The surface this binder covers is a patch of β-strands, bordered on one side by an acidic loop with a leucine at its middle and on another by a short helical stretch. It belongs to a DUF2185 domain-containing protein from Nocardioides bruguierae, and the binder is an antibody Fv. Every structure and outcome here comes from computation, and nothing has been measured.

Target sequence: MDEEHGAETDPRTDPRTGAGLGVSVSRRVHEGERPGYVVRDEPLGPHDSGWQLLVGDETPAELDDPFAIAVLPLAEVARRWPALAAVLRDGPLGGEWVRDAASGRYVPRPGEA

Starting design: VH: EVQLVESGGGLIQPGGSLRLSCVVSGFTFRLSYLSWIRQAPGKGLEWVSVIGAGGSTKYADSVKGRFTISRDSSQNTLYLQMNSLRAEDTAVYYCARKHMGGMAWGQGTLVTVSS VL: DIQMTQSPSPLSASVGDRVTITCQASQDISNYLNWYQQKPGKAPKLLIHDASYLEAGVPSRFSGSGSGTDFTFTISSLQPEDIATYYCQQGYTSKFTFGGGTKVEIK

This is the structural model for those sequences.
Amino acid sequence: MDEEHGAETDPRTDPRTGAGLGVSVSRRVHEGERPGYVVRDEPLGPHDSGWQLLVGDETPAELDDPFAIAVLPLAEVARRWPALAAVLRDGPLGGEWVRDAASGRYVPRPGEA
Amino acid sequence: EVQLVESGGGLIQPGGSLRLSCVVSGFTFRLSYLSWIRQAPGKGLEWVSVIGAGGSTKYADSVKGRFTISRDSSQNTLYLQMNSLRAEDTAVYYCARKHMGGMAWGQGTLVTVSS
Amino acid sequence: DIQMTQSPSPLSASVGDRVTITCQASQDISNYLNWYQQKPGKAPKLLIHDASYLEAGVPSRFSGSGSGTDFTFTISSLQPEDIATYYCQQGYTSKFTFGGGTKVEIK
Repeated sequence: MDEEHGAETDPRTDPRTGAGLGVSVSRRVHEGERPGYVVRDEPLGPHDSGWQLLVGDETPAELDDPFAIAVLPLAEVARRWPALAAVLRDGPLGGEWVRDAASGRYVPRPGEA
Repeated sequence: EVQLVESGGGLIQPGGSLRLSCVVSGFTFRLSYLSWIRQAPGKGLEWVSVIGAGGSTKYADSVKGRFTISRDSSQNTLYLQMNSLRAEDTAVYYCARKHMGGMAWGQGTLVTVSS
Repeated sequence: DIQMTQSPSPLSASVGDRVTITCQASQDISNYLNWYQQKPGKAPKLLIHDASYLEAGVPSRFSGSGSGTDFTFTISSLQPEDIATYYCQQGYTSKFTFGGGTKVEIK
């Protein structure tokens, strides 16, 4: 039972944010948990938005789960979690954000590279 | 720009040890699946090892017990410790990052194991 | 481990020819199959990911198809700059495996 990658989504369904882009998400985010940790890396290929979303408290075992690298369309992410809109619009490459539980806003933090 | 830069290759005698490094930028190191892949002169590509974002490691049977993959997130560096080197370990060693179904590759570092 | 069987190897063709390379997996790998081009002294370059998706900047004469166990890579009209060795690679498991490579030469 070797590790298995998550199912790919078709990013071509996004009419608002540059159709064809995917967001890497942890399994827990893919299954509906609210993102608490957001990163923007340089895109690897034409379907990669560079965005990655985690809950923020994934265990090492969860991070090594083959489904921990799942993909959601960027439009779906924006629709599911409107609080991410400002970050997705304005967040610079290399940026890192954490959800503040009190305000519900995503605030920058110094990244560990 | 995603960059991966290998170093530490060289000429070593059989039975010797060598440590390869791969310094990376352009992506979040601690969230990445990172691999070593090698290519013997004139031969095809052979996967060597992977370290997952959670720290788990896997190795090709041909290197298991002799090679150790590790990483240092504070230095954005992936390592391959190679012990008990054999002539058949002679190859260009590439580090690579798996992301979104694709792979980003470094330029490689040559390891030559010869008496 | 998932074995990848690639053919032909080698392949000679003329400029302008349609070139077809096949890759067979020892088990179902869905569409998690990549194609790489490698020129001497250079790192492999990803051309196609997930069986059929062209990387940015890759000429449209390159294409890929297939799913499950059987995959095809095609150069619709071979150009001199396409002389290289081509590899398939399964990305279905963390222990990636590669095909044996197909060296494409101009006849």

Residues are numbered sequentially along each chain, not by an antibody numbering scheme. Binder residues are marked heavy or light, and all others belong to the target. At the start, CDR-H1 lies along D41 and reaches Y37 and L54 in the strands, CDR-H2 hydrogen-bonds to D64 in the helix, and CDR-H3 meets L44, D48 and nearby strand residues. Each round makes one swap in the incumbent, the best design so far, and is judged against it.

## Round 1: heavy G52D

What happens when heavy G52, in CDR-H2, becomes aspartate?

Prediction: The swap is strongly deleterious. The glycine only grazes D64, while heavy A53 through S56 offer that carboxylate backbone hydrogen bonds. With aspartate, the complex cannot be modelled with confidence. A short acidic side chain might disturb this cradle, but there are no reliable new contacts to check that against. The starting design remains the incumbent.

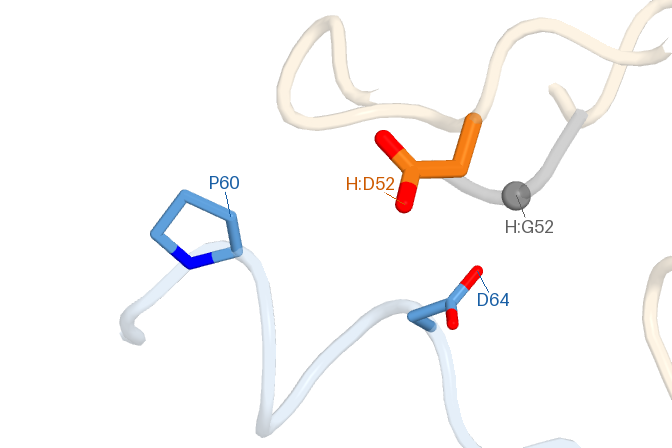
Heavy G52D beside target P60 and D64, with the old side chain in gray, the new one in orange and target residues in blue. The close-ups each come from a single predicted structure, whose polar contacts are dashed; the text follows the consensus of the predictions, so the two can differ.

## Round 2: heavy to light, with light Y92Q

How does the design fare with glutamine in place of light Y92, in CDR-L3?

Prediction: This change is beneficial. The tyrosine brushes H5, near the target's N-terminus, and the glutamine makes no lasting contact with the target. Elsewhere, heavy L31 gains a hydrophobic contact with V39. The benefit may therefore come indirectly from how the Fv sits, though the contacts do not show how. Light Y92Q is carried forward.

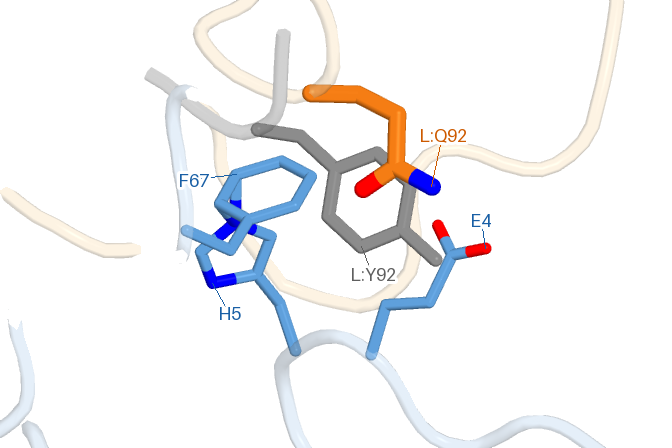
Light Y92Q with target E4, H5 and F67.

## Round 3: heavy G102M

Suppose heavy G102, in CDR-H3, grows into a methionine. What follows?

Prediction: The methionine is beneficial. Glycine hardly reaches L44, whereas the new side chain rests against both L44 and G45. A flexible, nonpolar chain suits this uncharged part of the acidic loop, and probably fills space that glycine leaves empty. The gain comes even though light Y32 loses its contact with H5. Heavy G102M joins light Y92Q in the incumbent.

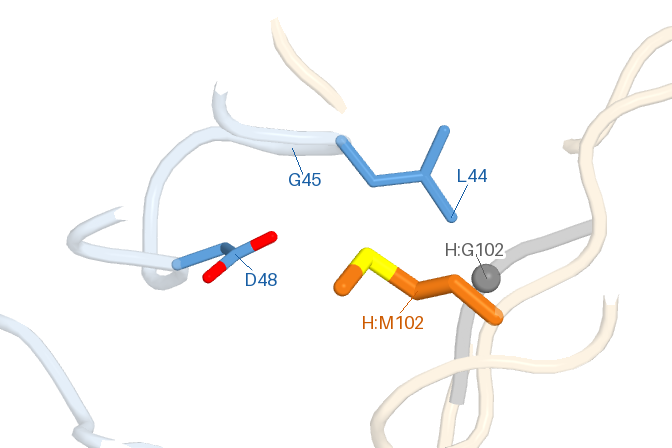
Heavy G102M with target L44, G45 and D48.

## Round 4: heavy F27P

What does proline do in place of heavy F27, in CDR-H1?

Prediction: It is strongly deleterious. The phenylalanine lies against D41, between heavy G26, which pairs backbone to backbone with E42, and heavy T28, which hydrogen-bonds to D41. The proline variant yields no trustworthy binding arrangement. Proline removes the aromatic ring and restricts the backbone, so it plausibly distorts the segment that follows the target's loop. The phenylalanine stays.

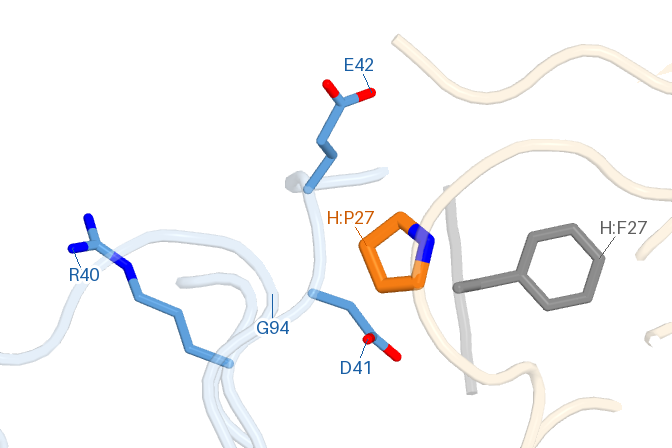
Heavy F27P with target R40, D41, E42 and G94.

## Round 5: heavy H99T

What if threonine replaces heavy H99, in CDR-H3?

Prediction: The effect is deleterious, and by a wide margin. Histidine does double duty, fitting against L44 and Q52 while hydrogen-bonding to D48. With threonine, the Fv has no dependable placement on the target. Threonine can also form hydrogen bonds, but it is probably too short to span these partners. The incumbent is unchanged.

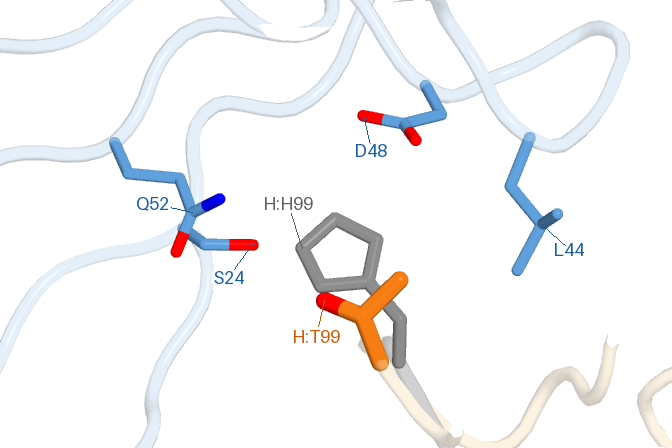
Heavy H99T with target S24, L44, D48 and Q52.

## Round 6: heavy T28G

How does the design respond when heavy T28, in CDR-H1, is reduced to glycine?

Prediction: A large deleterious effect results. Threonine hydrogen-bonds to D41 through both its backbone and its side chain, and without it the modelled complex becomes unreliable. Glycine has no hydroxyl to offer the carboxylate, and its flexibility may loosen the backbone bond as well. The swap is discarded.

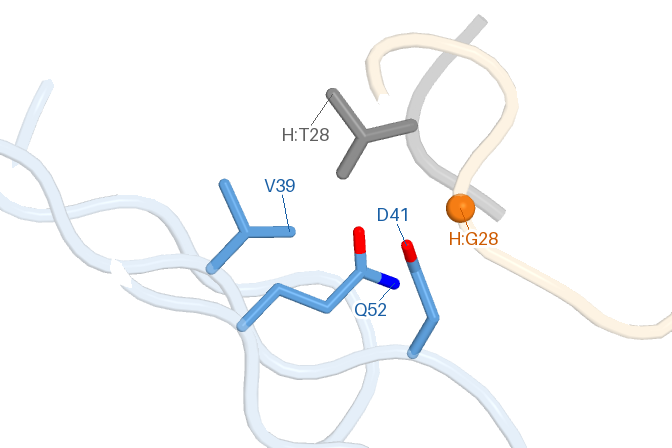
Heavy T28G with target V39, D41 and Q52.

## Round 7: heavy L31F

Where does phenylalanine at heavy L31, in CDR-H1, leave the design?

Prediction: The swap is deleterious. Leucine sits on V39 and L54 in the strands. Phenylalanine keeps those contacts and adds Y37, while heavy Y33 newly leans on D65 and hydrogen-bonds to its backbone. Heavy R30, however, no longer lies against Y37. The larger ring may force a less favorable fit, a reminder that added contacts need not improve an interface. Leucine is retained.

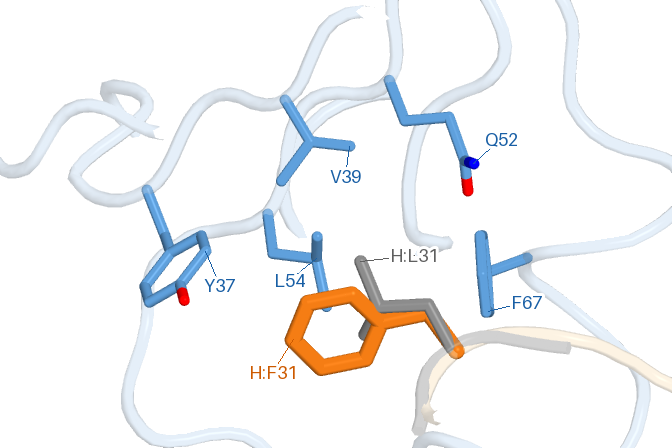
Heavy L31F with target Y37, V39, Q52, L54 and F67.

## Round 8: light E55M

What comes of exchanging light E55, in CDR-L2, for methionine?

Prediction: The exchange is beneficial. Glutamate and methionine both just skim L44, G45 and P46, so the contacts do not account for the gain. One reasonable inference is electrostatic: these nonpolar residues lie in a loop that also holds D41, E42 and D48, and a neutral side chain may suit that setting better than another negative charge. Light E55M enters the incumbent alongside light Y92Q and heavy G102M.

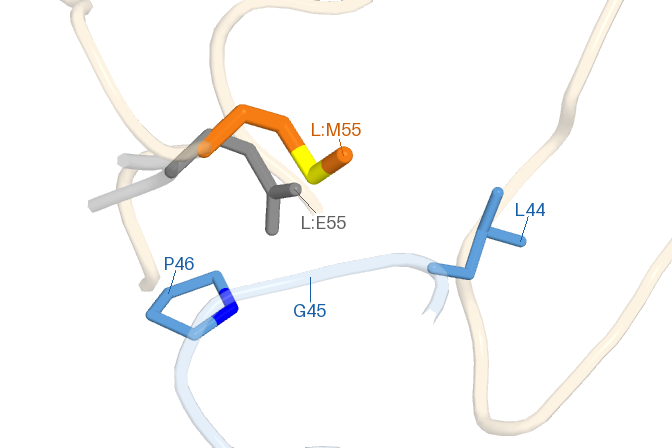
Light E55M with target L44, G45 and P46.

## Round 9: heavy H99Y

How does tyrosine compare with histidine at heavy H99, in CDR-H3?

Prediction: Tyrosine is deleterious, though less severely than threonine in its round. It keeps the contacts with L44 and Q52 and the hydrogen bond to D48, and it also presses against S24 and D48. Meanwhile, neighboring heavy M100 loses touch with G22 and D48. The site seems to have a preferred size, with threonine falling short and tyrosine crowding the methionine. Histidine keeps its place.

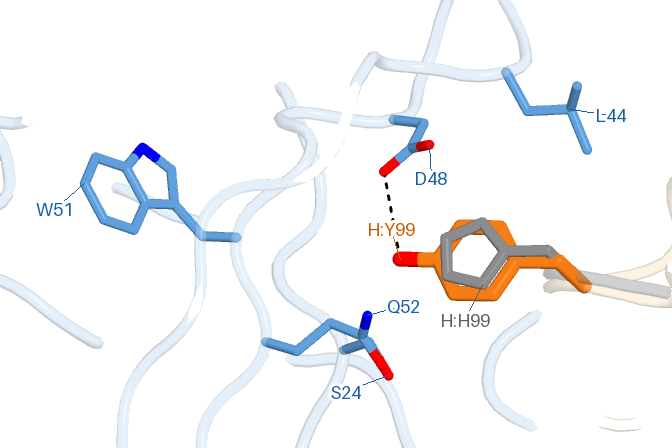
Heavy H99Y with target S24, L44, D48, W51 and Q52.

## Round 10: heavy L31K

And what happens with lysine at heavy L31, in CDR-H1?

Prediction: Lysine proves strongly deleterious. It holds on to L54 and reaches Y37 but gives up V39, and heavy R30 again stops resting on Y37. Both replacements for leucine thus extend toward Y37 and apparently disturb the local fit. Lysine also brings a charge to a hydrophobic patch, which may be why it costs more. The incumbent stands.

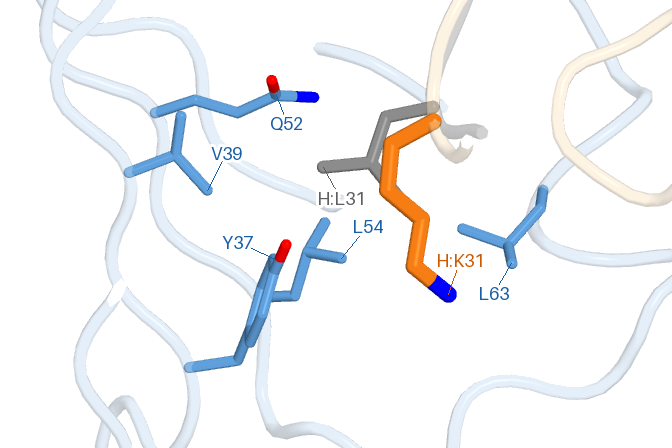
Heavy L31K with target Y37, V39, Q52, L54 and L63.

## Round 11: light A56L

What is the effect of enlarging light A56, in CDR-L2, to leucine?

Prediction: The effect is neutral. Alanine makes only glancing contact with P46, and so does leucine. The position seems to lie at the rim of the interface, where extra nonpolar bulk finds little to cover. The swap is not carried forward.

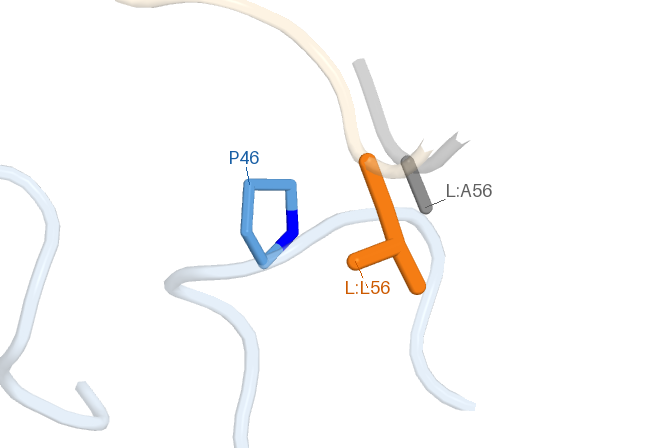
Light A56L with target P46.

## Round 12: heavy R30D

What follows from reversing the charge at heavy R30, in CDR-H1, with aspartate?

Prediction: The reversal is neutral. Arginine lies against Y37, hydrogen-bonds to it and forms a salt bridge with E96, but it also sits near the positive R109. Aspartate keeps no regular contact with the target. Relief from repulsion may offset the lost attractions, or those attractions may be worth little. Either way, lost contact between heavy R30 and Y37 is unlikely to explain the heavy L31 results by itself. The incumbent keeps arginine.

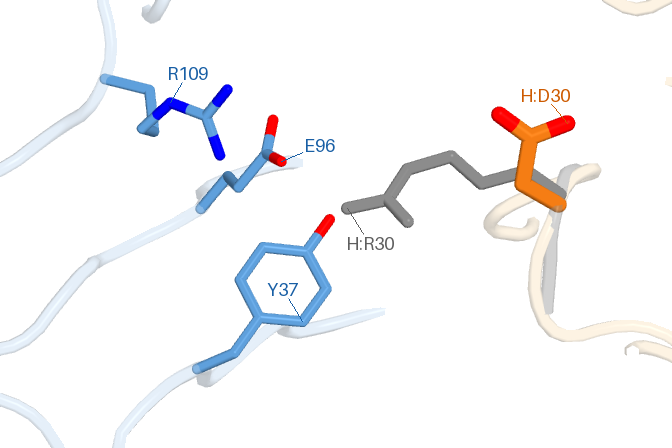
Heavy R30D with target Y37, E96 and R109.

## Round 13: heavy G52E

How does glutamate behave in place of heavy G52, in CDR-H2?

Prediction: This swap comes out neutral. Where glycine scarcely meets D64, glutamate lies against it, bringing negative charges together, and heavy A53 loses its backbone hydrogen bond to D64. Since this is tolerated, charge alone cannot explain the aspartate result in round 1. The longer side chain may have more freedom to position its carboxylate, though the incumbent has also changed since then. Glycine remains.

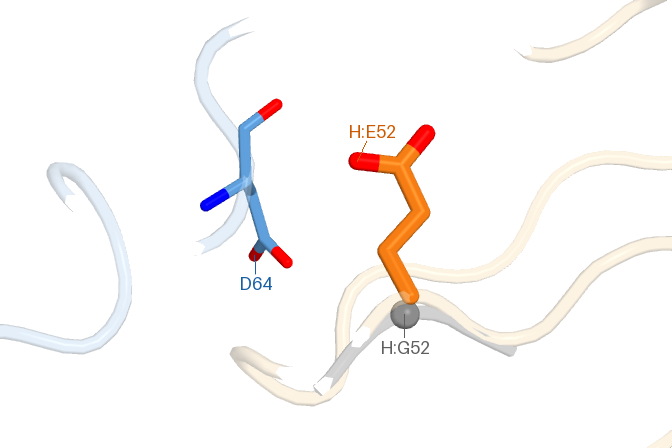
Heavy G52E with target D64.

## Round 14: light Y32T

What happens when light Y32, in CDR-L1, becomes threonine?

Prediction: The outcome is neutral. The tyrosine, which lost H5 in round 3, has no persistent partner on the target, and threonine finds none either. The Fv settles into a somewhat different position without a clear gain or loss, suggesting that the interface does not depend on this ring. The swap is set aside.

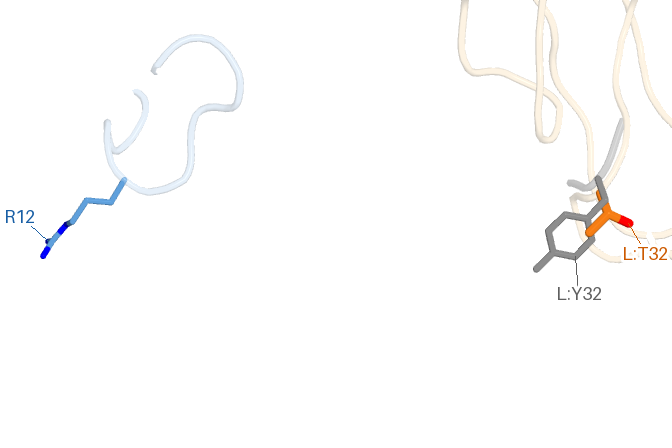
Light Y32T with target R12.

## Round 15: light A56I

What does isoleucine do at light A56, in CDR-L2?

Prediction: Like leucine, it is neutral. Isoleucine does turn alanine's faint touch on P46 into real packing, but covering more of this proline apparently adds little. Alanine stays.

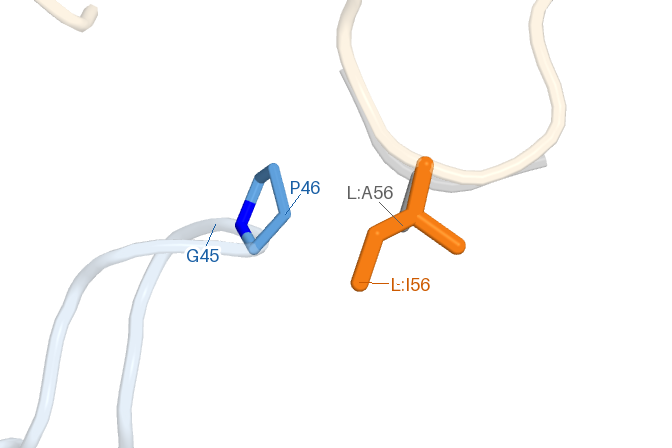
Light A56I with target G45 and P46.

## The resulting design

The best design overall is the incumbent from round 8, carrying heavy G102M, light E55M and light Y92Q. It is predicted to be a large improvement on the start, although confidence in its modelled interface is only moderate.

Final design: VH: EVQLVESGGGLIQPGGSLRLSCVVSGFTFRLSYLSWIRQAPGKGLEWVSVIGAGGSTKYADSVKGRFTISRDSSQNTLYLQMNSLRAEDTAVYYCARKHMGMMAWGQGTLVTVSS VL: DIQMTQSPSPLSASVGDRVTITCQASQDISNYLNWYQQKPGKAPKLLIHDASYLMAGVPSRFSGSGSGTDFTFTISSLQPEDIATYYCQQGQTSKFTFGGGTKVEIK

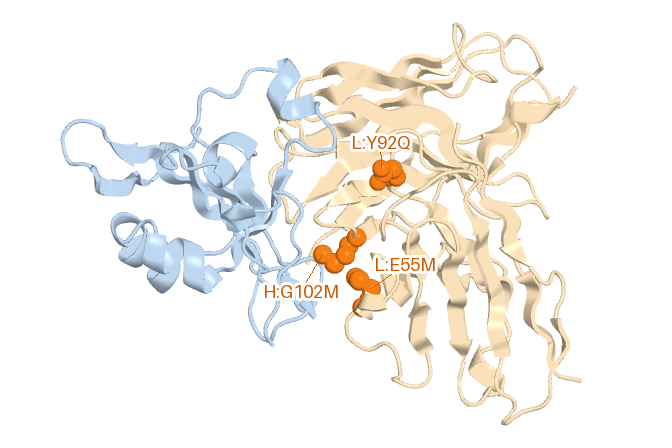
The whole final complex, with the target in pale blue, the binder in pale orange and the side chains that differ from the start as orange spheres.

## What this target wants

The predictions favor a binder that holds the acidic loop with both hydrogen bonds and nonpolar packing. D41 is best served by the ring of heavy F27 and the hydroxyl of heavy T28, with a salt bridge from heavy R97 that no round tests. Between L44, D48 and Q52, a medium-sized polar ring, heavy H99, is preferred, leaving room for heavy M100. Near L44 and G45, the predictions favor flexible, uncharged side chains, namely methionine at heavy 102 and light 55.

On the strands, V39 and L54 favor a compact hydrophobic residue such as heavy L31. D64 is held by the CDR-H2 backbone, and neither acidic swap improves on glycine at heavy 52. In the final model, light H49, D50 and Y53 also gather around R16, with light D50 forming a salt bridge, but their value is untested. Glutamine is favored over tyrosine at light 92 despite making no lasting contact, while heavy 30, light 32 and light 56 tolerate the swaps tried.

The changes the predictions disfavor are proline at heavy 27, glycine at heavy 28, an aromatic ring or lysine at heavy 31, aspartate at heavy 52, and the smaller threonine or larger tyrosine at heavy 99.